# Side-chain swaps in a nanobody against an HNH nuclease domain protein

The target is a bacterial HNH nuclease domain-containing protein.

Target sequence: MAHQVNRTLLNEPFDQLIVLYVWSKATIIPKHDQNEIRKDRCGAWIKFADYGNVNSEYGWEIDHEKPVAKGGTDDLKNLQPLHWRNNRGKGDNWPDWTCSYKSSK

Starting nanobody, numbered sequentially along the chain: QVQLVESGGGLVQAGGSLRLSCTASGRTSSIILMAWFRQAPGKEREFLATVEIDDGKAYYMDSVKGRFTISRDKGKNTVYLQMDSLKPEDTAVYYCTASLTGSRGKRYWGQGTQVTVSS

Modelled complex:
Amino acid sequence: MAHQVNRTLLNEPFDQLIVLYVWSKATIIPKHDQNEIRKDRCGAWIKFADYGNVNSEYGWEIDHEKPVAKGGTDDLKNLQPLHWRNNRGKGDNWPDWTCSYKSSK
Amino acid sequence: QVQLVESGGGLVQAGGSLRLSCTASGRTSSIILMAWFRQAPGKEREFLATVEIDDGKAYYMDSVKGRFTISRDKGKNTVYLQMDSLKPEDTAVYYCTASLTGSRGKRYWGQGTQVTVSS
Repeated sequence: MAHQVNRTLLNEPFDQLIVLYVWSKATIIPKHDQNEIRKDRCGAWIKFADYGNVNSEYGWEIDHEKPVAKGGTDDLKNLQPLHWRNNRGKGDNWPDWTCSYKSSK
Repeated sequence: QVQLVESGGGLVQAGGSLRLSCTASGRTSSIILMAWFRQAPGKEREFLATVEIDDGKAYYMDSVKGRFTISRDKGKNTVYLQMDSLKPEDTAVYYCTASLTGSRGKRYWGQGTQVTVSS
């Protein structure tokens, strides 16, 4: 079976602590509650509560920086928070890939 | 299998400090994160802080940032919660939990340790 987005190597949901830890890697937005809203590396705003919600303007996912398809693992250093549109745009491209979405403000 | 045991709770005056400990035993080499939660009477269990075991990076909820410090002693399979400037609203049972590599999302909890802060 092909590896699914926002899933561990075994295609299981990430546990709650991993989600919280990966969230902490996202960029803090000045004058906003850092537990509620942050930015991914592309400048897209993401909301903690919208984890895994691809119907939200602020939905985000845990991405394997080195994709599973290319031998990437669930090591915490290989996990990053991406807005779901940027995760789709990245796909299995690595190490070279381009951001697809940036919030207008 | 992992077993977690909390200790260090007790009765303390407001403004005081306590240090909680949580020691893991069993299949501890798979632990990648440990965390503290608390549950006050009539409330849901609340996340406080987490720490990555390998490098000691920590993440805190804003409600405790600056007052509570999570740390780990990798060699003893132990994490600590240093609680300073305690308030009566910090009264709760404090629980330790862990995330393991390859656990398929299974969550391990300790039995909890009571912290009571009197005014």

All structures and binding outcomes here are predictions from computed models of the interface, not measurements.

## 1. Tyrosine 59 to proline, serine 99 to alanine, arginine 107 to aspartate

The binder's Tyr59 touches target Leu20, Trp23, Ser24 and Asn35, while its Ser99 and Arg107 both meet target Asp15 and Leu17. What does swapping all three do?

Prediction: Affinity decreases, so the starting design remains the parent. Pro59 rests on target Tyr21 and Ser24 without tyrosine's hydrogen bonds, and Asp107 brings a negative charge near Asp15. Either could contribute.

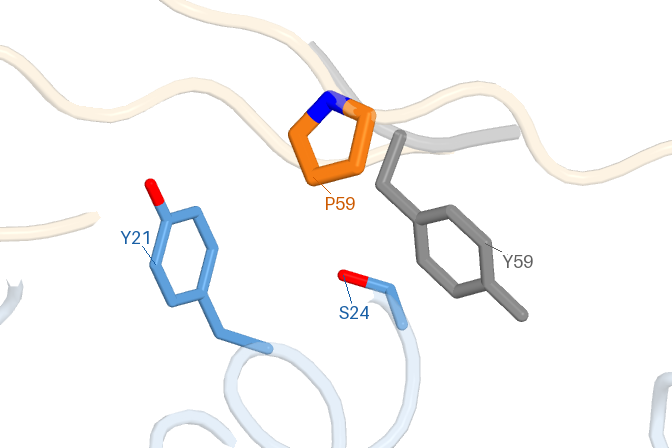
Tyrosine 59 (gray, overlaid on the new pose) to proline (orange), with target Tyr21 and Ser24 (blue). Each close-up shows one of several predicted models, with close polar atoms joined by dashes; the text goes by what most predictions agree on, which may be fewer bonds.

## 2. Glutamate 52 to aspartate

Glu52 in the binder's CDR2 loop hydrogen-bonds to target Tyr21 and lies against Leu76. How does a shorter acid fare?

Prediction: The swap is expected to enhance affinity, and this variant becomes the parent. Asp52 keeps the Tyr21 bond but leaves Leu76. A less flexible side chain may hold that bond at lower cost.

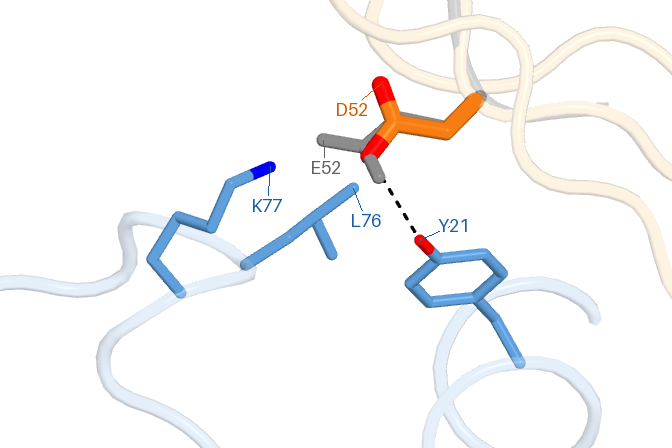
Glutamate 52 to aspartate, with target Tyr21, Leu76 and Lys77.

## 3. Isoleucine 32 to leucine, alanine 98 to asparagine, serine 99 to tyrosine

Binder Ile32 touches target Ile18 and Leu76, Ala98 grazes target Leu17, and Ser99 hydrogen-bonds to target Asp15. What follows from these swaps?

Prediction: Affinity decreases sharply. Leu32 retains only Leu76, Asn98 stays marginal, and Tyr99 lies against Asp15 and Ile18 without the hydrogen bond. The ring may crowd this spot, though no swap is isolated.

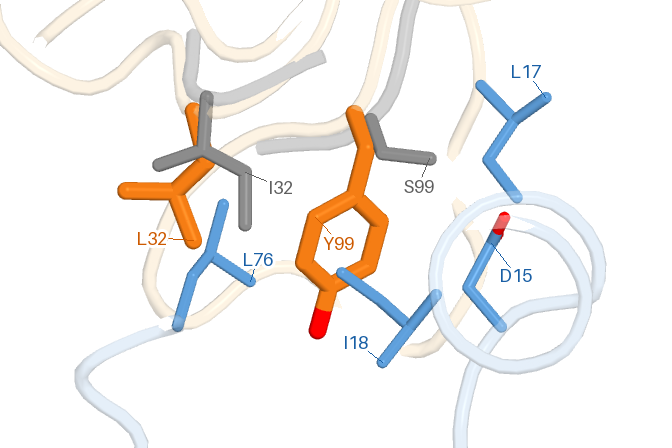
Serine 99 to tyrosine and isoleucine 32 to leucine, with target Asp15, Leu17, Ile18 and Leu76.

## 4. Aspartate 52 to tryptophan

The parent's Asp52 hydrogen-bonds to target Tyr21. What happens with a large aromatic side chain there?

Prediction: This is expected to reduce affinity greatly. No reliable bound arrangement emerges. Tryptophan probably demands too much room, and it cannot accept a hydrogen bond as either acid does.

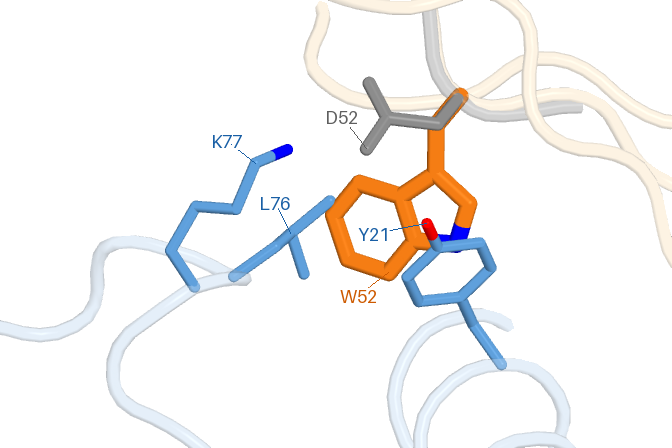
Aspartate 52 to tryptophan, overlaid on the parent's pose, with target Tyr21, Leu76 and Lys77.

## 5. Leucine 33 to isoleucine

Leu33 in the binder's CDR1 sits among target Leu17, Ile18, Tyr21 and Leu76. Does moving its branch point matter?

Prediction: Affinity decreases steeply. Ile33 touches the same four residues, so its contacts do not explain the drop. Branching next to the backbone may shift the fit, as binder Phe47 loses target Leu17.

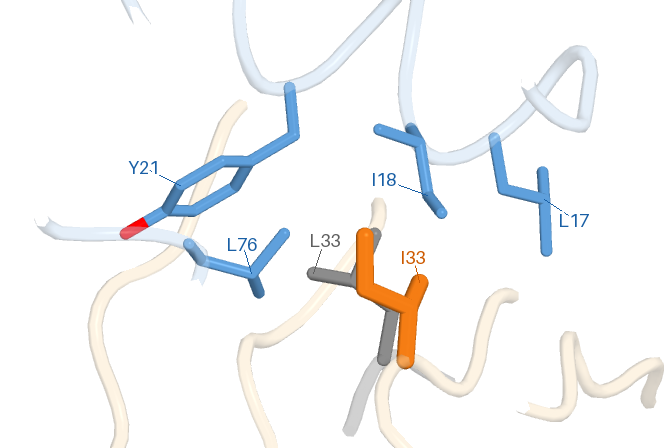
Leucine 33 to isoleucine, with target Leu17, Ile18, Tyr21 and Leu76.

## 6. Serine 99 to aspartate

Ser99 in the binder's CDR3 hydrogen-bonds to target Asp15 and touches Leu17. How does an acid compare?

Prediction: A large reduction in affinity is expected, and the complex cannot be modelled with confidence. A carboxylate would likely repel Asp15 and sit poorly beside nonpolar Leu17.

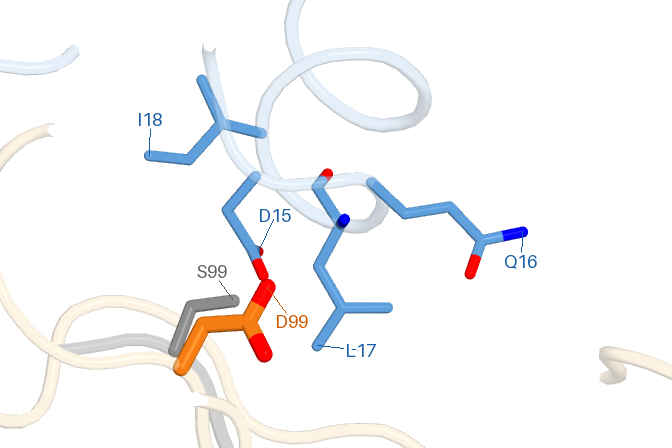
Serine 99 to aspartate, overlaid on the parent's pose, with target Asp15, Gln16, Leu17 and Ile18.

## 7. Arginine 107 to phenylalanine

Arg107, also in CDR3, forms a salt bridge with target Asp15. What comes of trading its charge for a ring?

Prediction: Affinity decreases. Phe107 lies against target Asp15, Gln16 and Leu17, but this packing apparently cannot replace the charge pair.

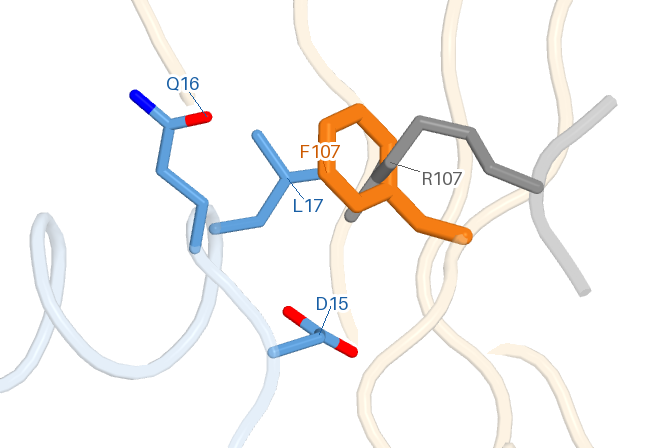
Arginine 107 to phenylalanine, with target Asp15, Gln16 and Leu17.

## 8. Tyrosine 59 to aspartate

Tyr59 in CDR2 covers target Leu20, Trp23 and Ser24 and hydrogen-bonds to Asn35. What does a small acid do here?

Prediction: The swap is expected to reduce affinity substantially. Asp59 reaches only Ser24, and its hydrogen bond there probably cannot repay the loss of a ring spread across the helix.

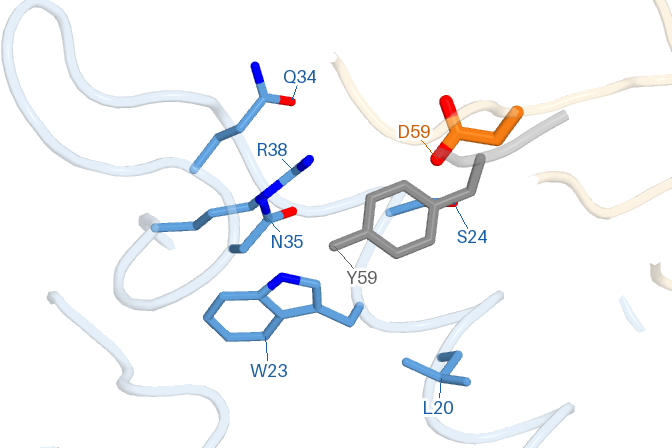
Tyrosine 59 to aspartate, with target Leu20, Trp23, Ser24 and Asn35.

## 9. Glycine 105 to glutamine

Gly105 in CDR3 makes no lasting contact with the target. Does adding a side chain change anything?

Prediction: Affinity increases, making this variant the parent. Gln105 only brushes target Glu12 and Pro13. A neutral polar group may suit this acidic loop, but such faint contacts leave the cause uncertain.

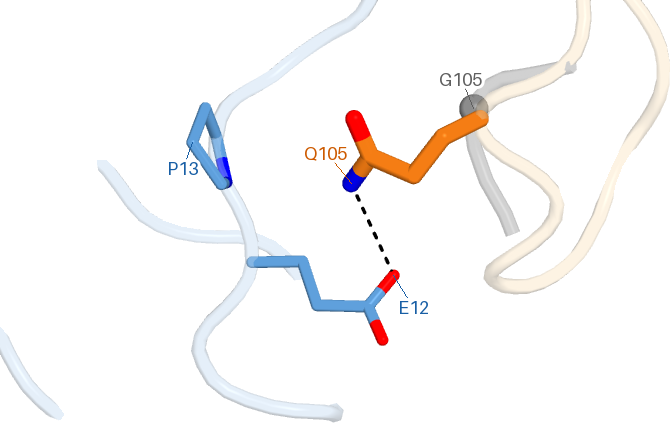
Glycine 105 to glutamine, with target Glu12 and Pro13.

## 10. Leucine 33 to tyrosine, aspartate 52 to threonine, serine 99 to threonine

Binder Leu33 occupies the hydrophobic patch around target Leu17, while Asp52 and Ser99 hydrogen-bond to target Tyr21 and Asp15, respectively. How does the combination fare?

Prediction: Affinity decreases greatly, with no dependable placement of the binder. Tyrosine may overfill the patch, but either threonine could share responsibility.

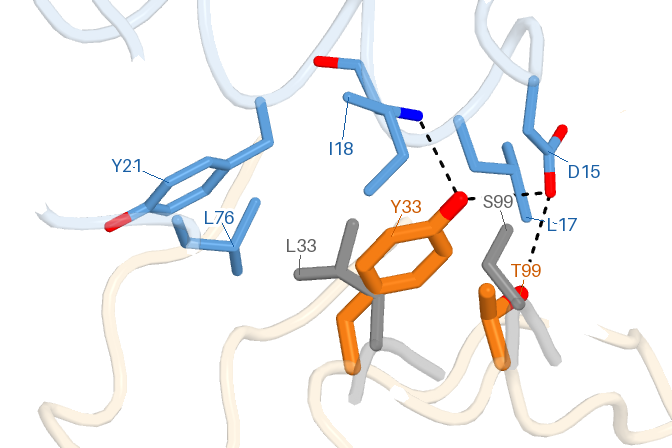
Leucine 33 to tyrosine and serine 99 to threonine, with target Asp15, Leu17, Ile18, Tyr21 and Leu76.

## 11. Tyrosine 59 to aspartate, serine 99 to valine, glutamine 105 to isoleucine

The parent's Tyr59 covers the target helix around Trp23, Ser99 bonds to target Asp15, and Gln105 skims target Glu12 and Pro13. What is the net effect?

Prediction: These swaps are expected to reduce affinity. Val99 touches target Asp15, Leu17 and Ile18, and Ile105 reaches target Thr8 and Ile18, but Asp59 has no stable partner. The new packing may partly offset the missing ring.

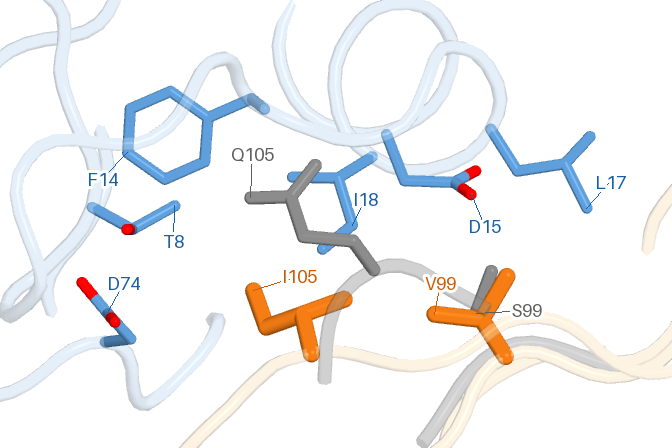
Glutamine 105 to isoleucine and serine 99 to valine, the parent overlaid on the new pose, with target Thr8, Asp15, Leu17 and Ile18.

## 12. Isoleucine 32 to alanine

Ile32 in CDR1 touches target Ile18 and Leu76. What does trimming it do?

Prediction: Affinity is essentially unchanged, and the parent is kept. Ala32 loses Ile18 but still meets Leu76, suggesting that the extra bulk contributes little.

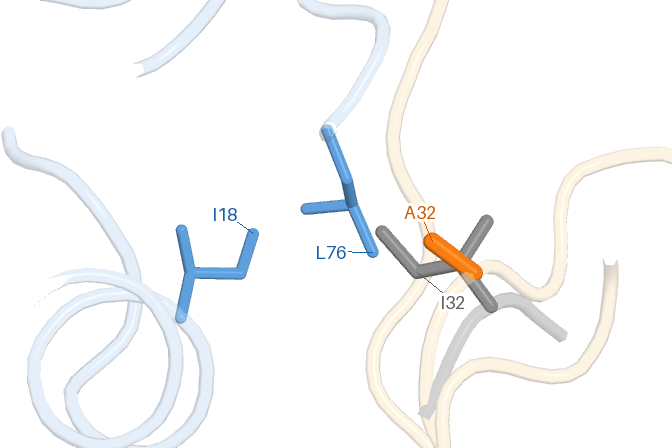
Isoleucine 32 to alanine, with target Ile18 and Leu76.

## 13. Leucine 33 to asparagine

Binder Leu33 nestles against target Leu17, Ile18, Tyr21 and Leu76. How does a polar residue of similar size compare?

Prediction: Affinity decreases markedly, and the bound geometry is uncertain. An amide would likely shed water here without finding enough hydrogen-bond partners.

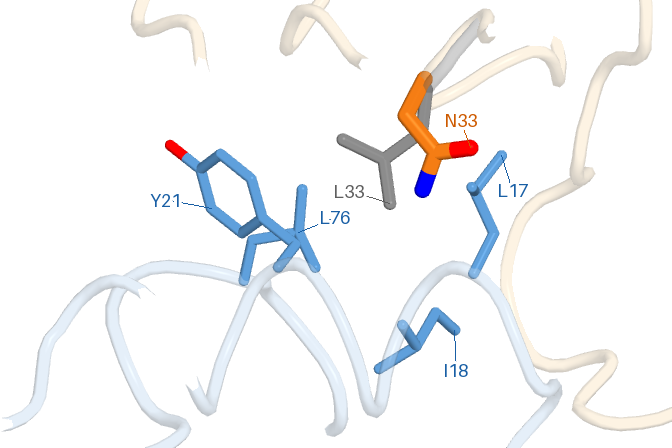
Leucine 33 to asparagine, overlaid on the parent's pose, with target Leu17, Ile18, Tyr21 and Leu76.

## 14. Leucine 33 to proline

What if binder Leu33, touching those same four target residues, becomes nonpolar proline?

Prediction: The swap is expected to reduce affinity severely. Modelling yields no convincing complex. Proline has less reach than leucine and may also distort the CDR1 backbone.

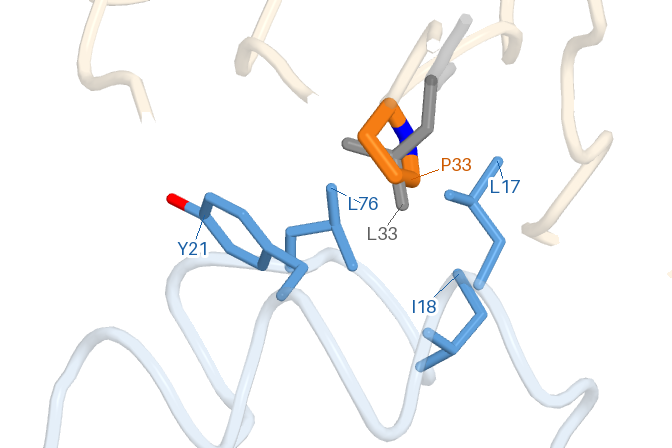
Leucine 33 to proline, with target Leu17, Ile18, Tyr21 and Leu76.

## 15. Isoleucine 32 to alanine, aspartate 55 to glutamate, serine 99 to alanine

Binder Ile32 touches target Ile18 and Leu76, Asp55 in CDR2 forms a salt bridge with target Lys77, and Ser99 hydrogen-bonds to target Asp15. What do these swaps do together?

Prediction: Affinity increases, and all three pass into the new parent. Ala32 keeps Leu76, Glu55 has no lasting contact, and Ala99 touches only target Leu17. Binder Arg104 gains a salt bridge with target Glu12, and Arg107 now also packs against Asp15. Smaller side chains may let CDR3 settle closer, though no single swap can be credited.

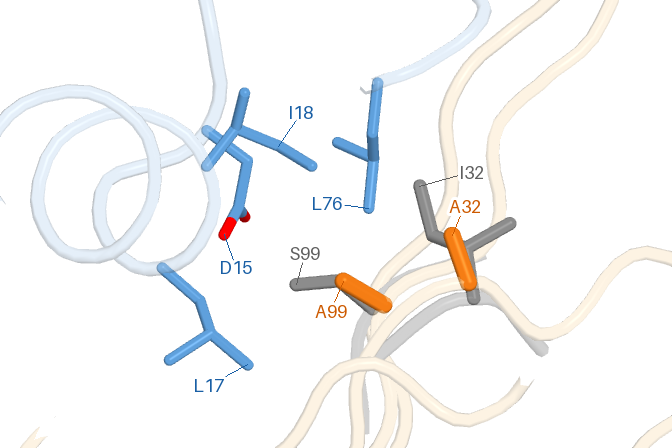
Serine 99 to alanine and isoleucine 32 to alanine, with target Asp15, Leu17, Ile18 and Leu76.

## 16. Arginine 107 to tyrosine

Binder Arg107 lies against target Asp15 and Leu17, forming a salt bridge with the former. How does tyrosine compare?

Prediction: Affinity decreases sharply. Tyr107 touches both residues but cannot make the salt bridge. As with phenylalanine, the missing positive charge is the likely cause.

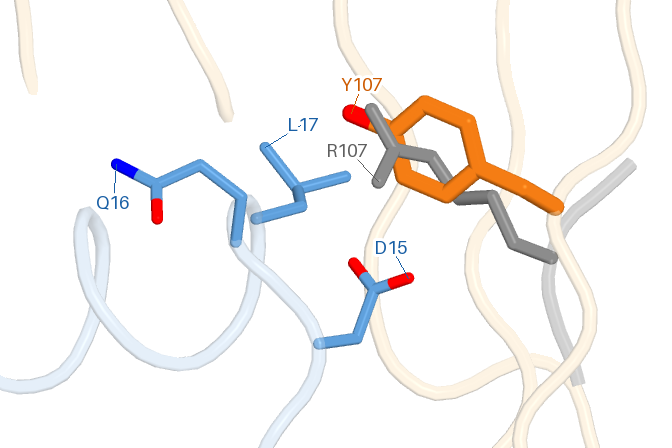
Arginine 107 to tyrosine, with target Asp15, Gln16 and Leu17.

## 17. Serine 103 to histidine

Ser103 in CDR3 just grazes target Leu10. What does a larger side chain bring?

Prediction: Affinity is expected to stay about level, so the parent stands. His103 also only grazes Leu10, probably lying too far out to matter.

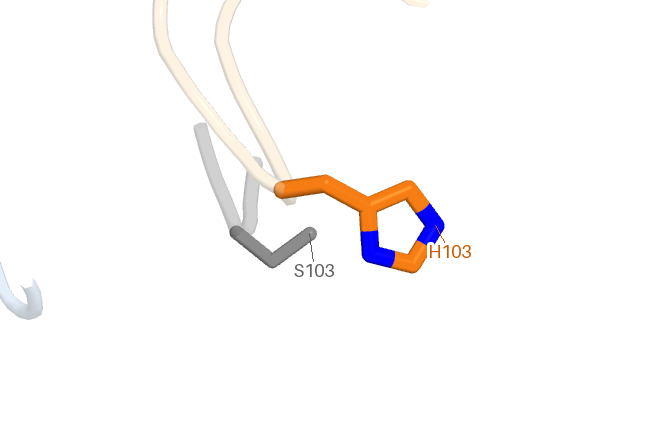
Serine 103 to histidine, with no target residue near enough to draw.

## What this target wants from a binder

The best design is variant 15, with predicted affinity far above the start and a confidently modelled interface. It carries isoleucine 32 to alanine, glutamate 52 to aspartate, aspartate 55 to glutamate, serine 99 to alanine and glycine 105 to glutamine.

Final sequence: QVQLVESGGGLVQAGGSLRLSCTASGRTSSIALMAWFRQAPGKEREFLATVDIDEGKAYYMDSVKGRFTISRDKGKNTVYLQMDSLKPEDTAVYYCTAALTGSRQKRYWGQGTQVTVSS

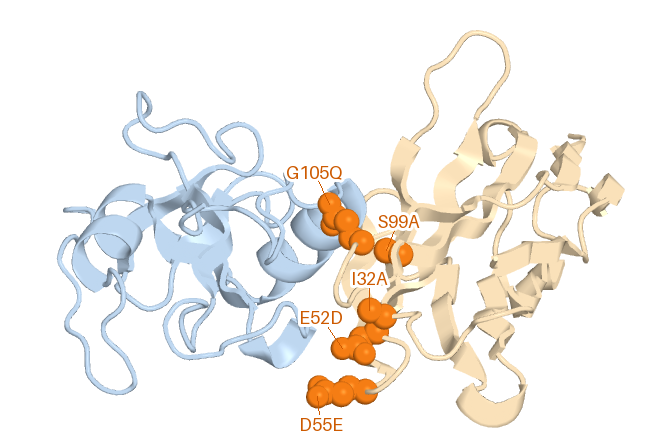
The final complex, with the target pale blue, the binder pale orange and the changed side chains as orange spheres.

The predictions favor a closely fitted hydrophobic center. Binder Leu33 meets target Leu17, Ile18, Tyr21 and Leu76, while binder Tyr59 covers target Leu20, Trp23 and Ser24 and hydrogen-bonds to Trp23 and Asn35.

Around that center, they favor a short acid at binder position 52 for target Tyr21, arginine at 107 for target Asp15, and a small, uncharged residue at 99. In the final model, binder Gln105 hydrogen-bonds to the target backbone at Pro13 and Asp15, and Arg104 pairs with target Glu12. Binder positions 32 and 103 appear more forgiving.

The predictions argue against reshaping Leu33 or making it polar, removing the ring at 59, adding bulk at 52, neutralizing 107, or placing an acid near target Asp15.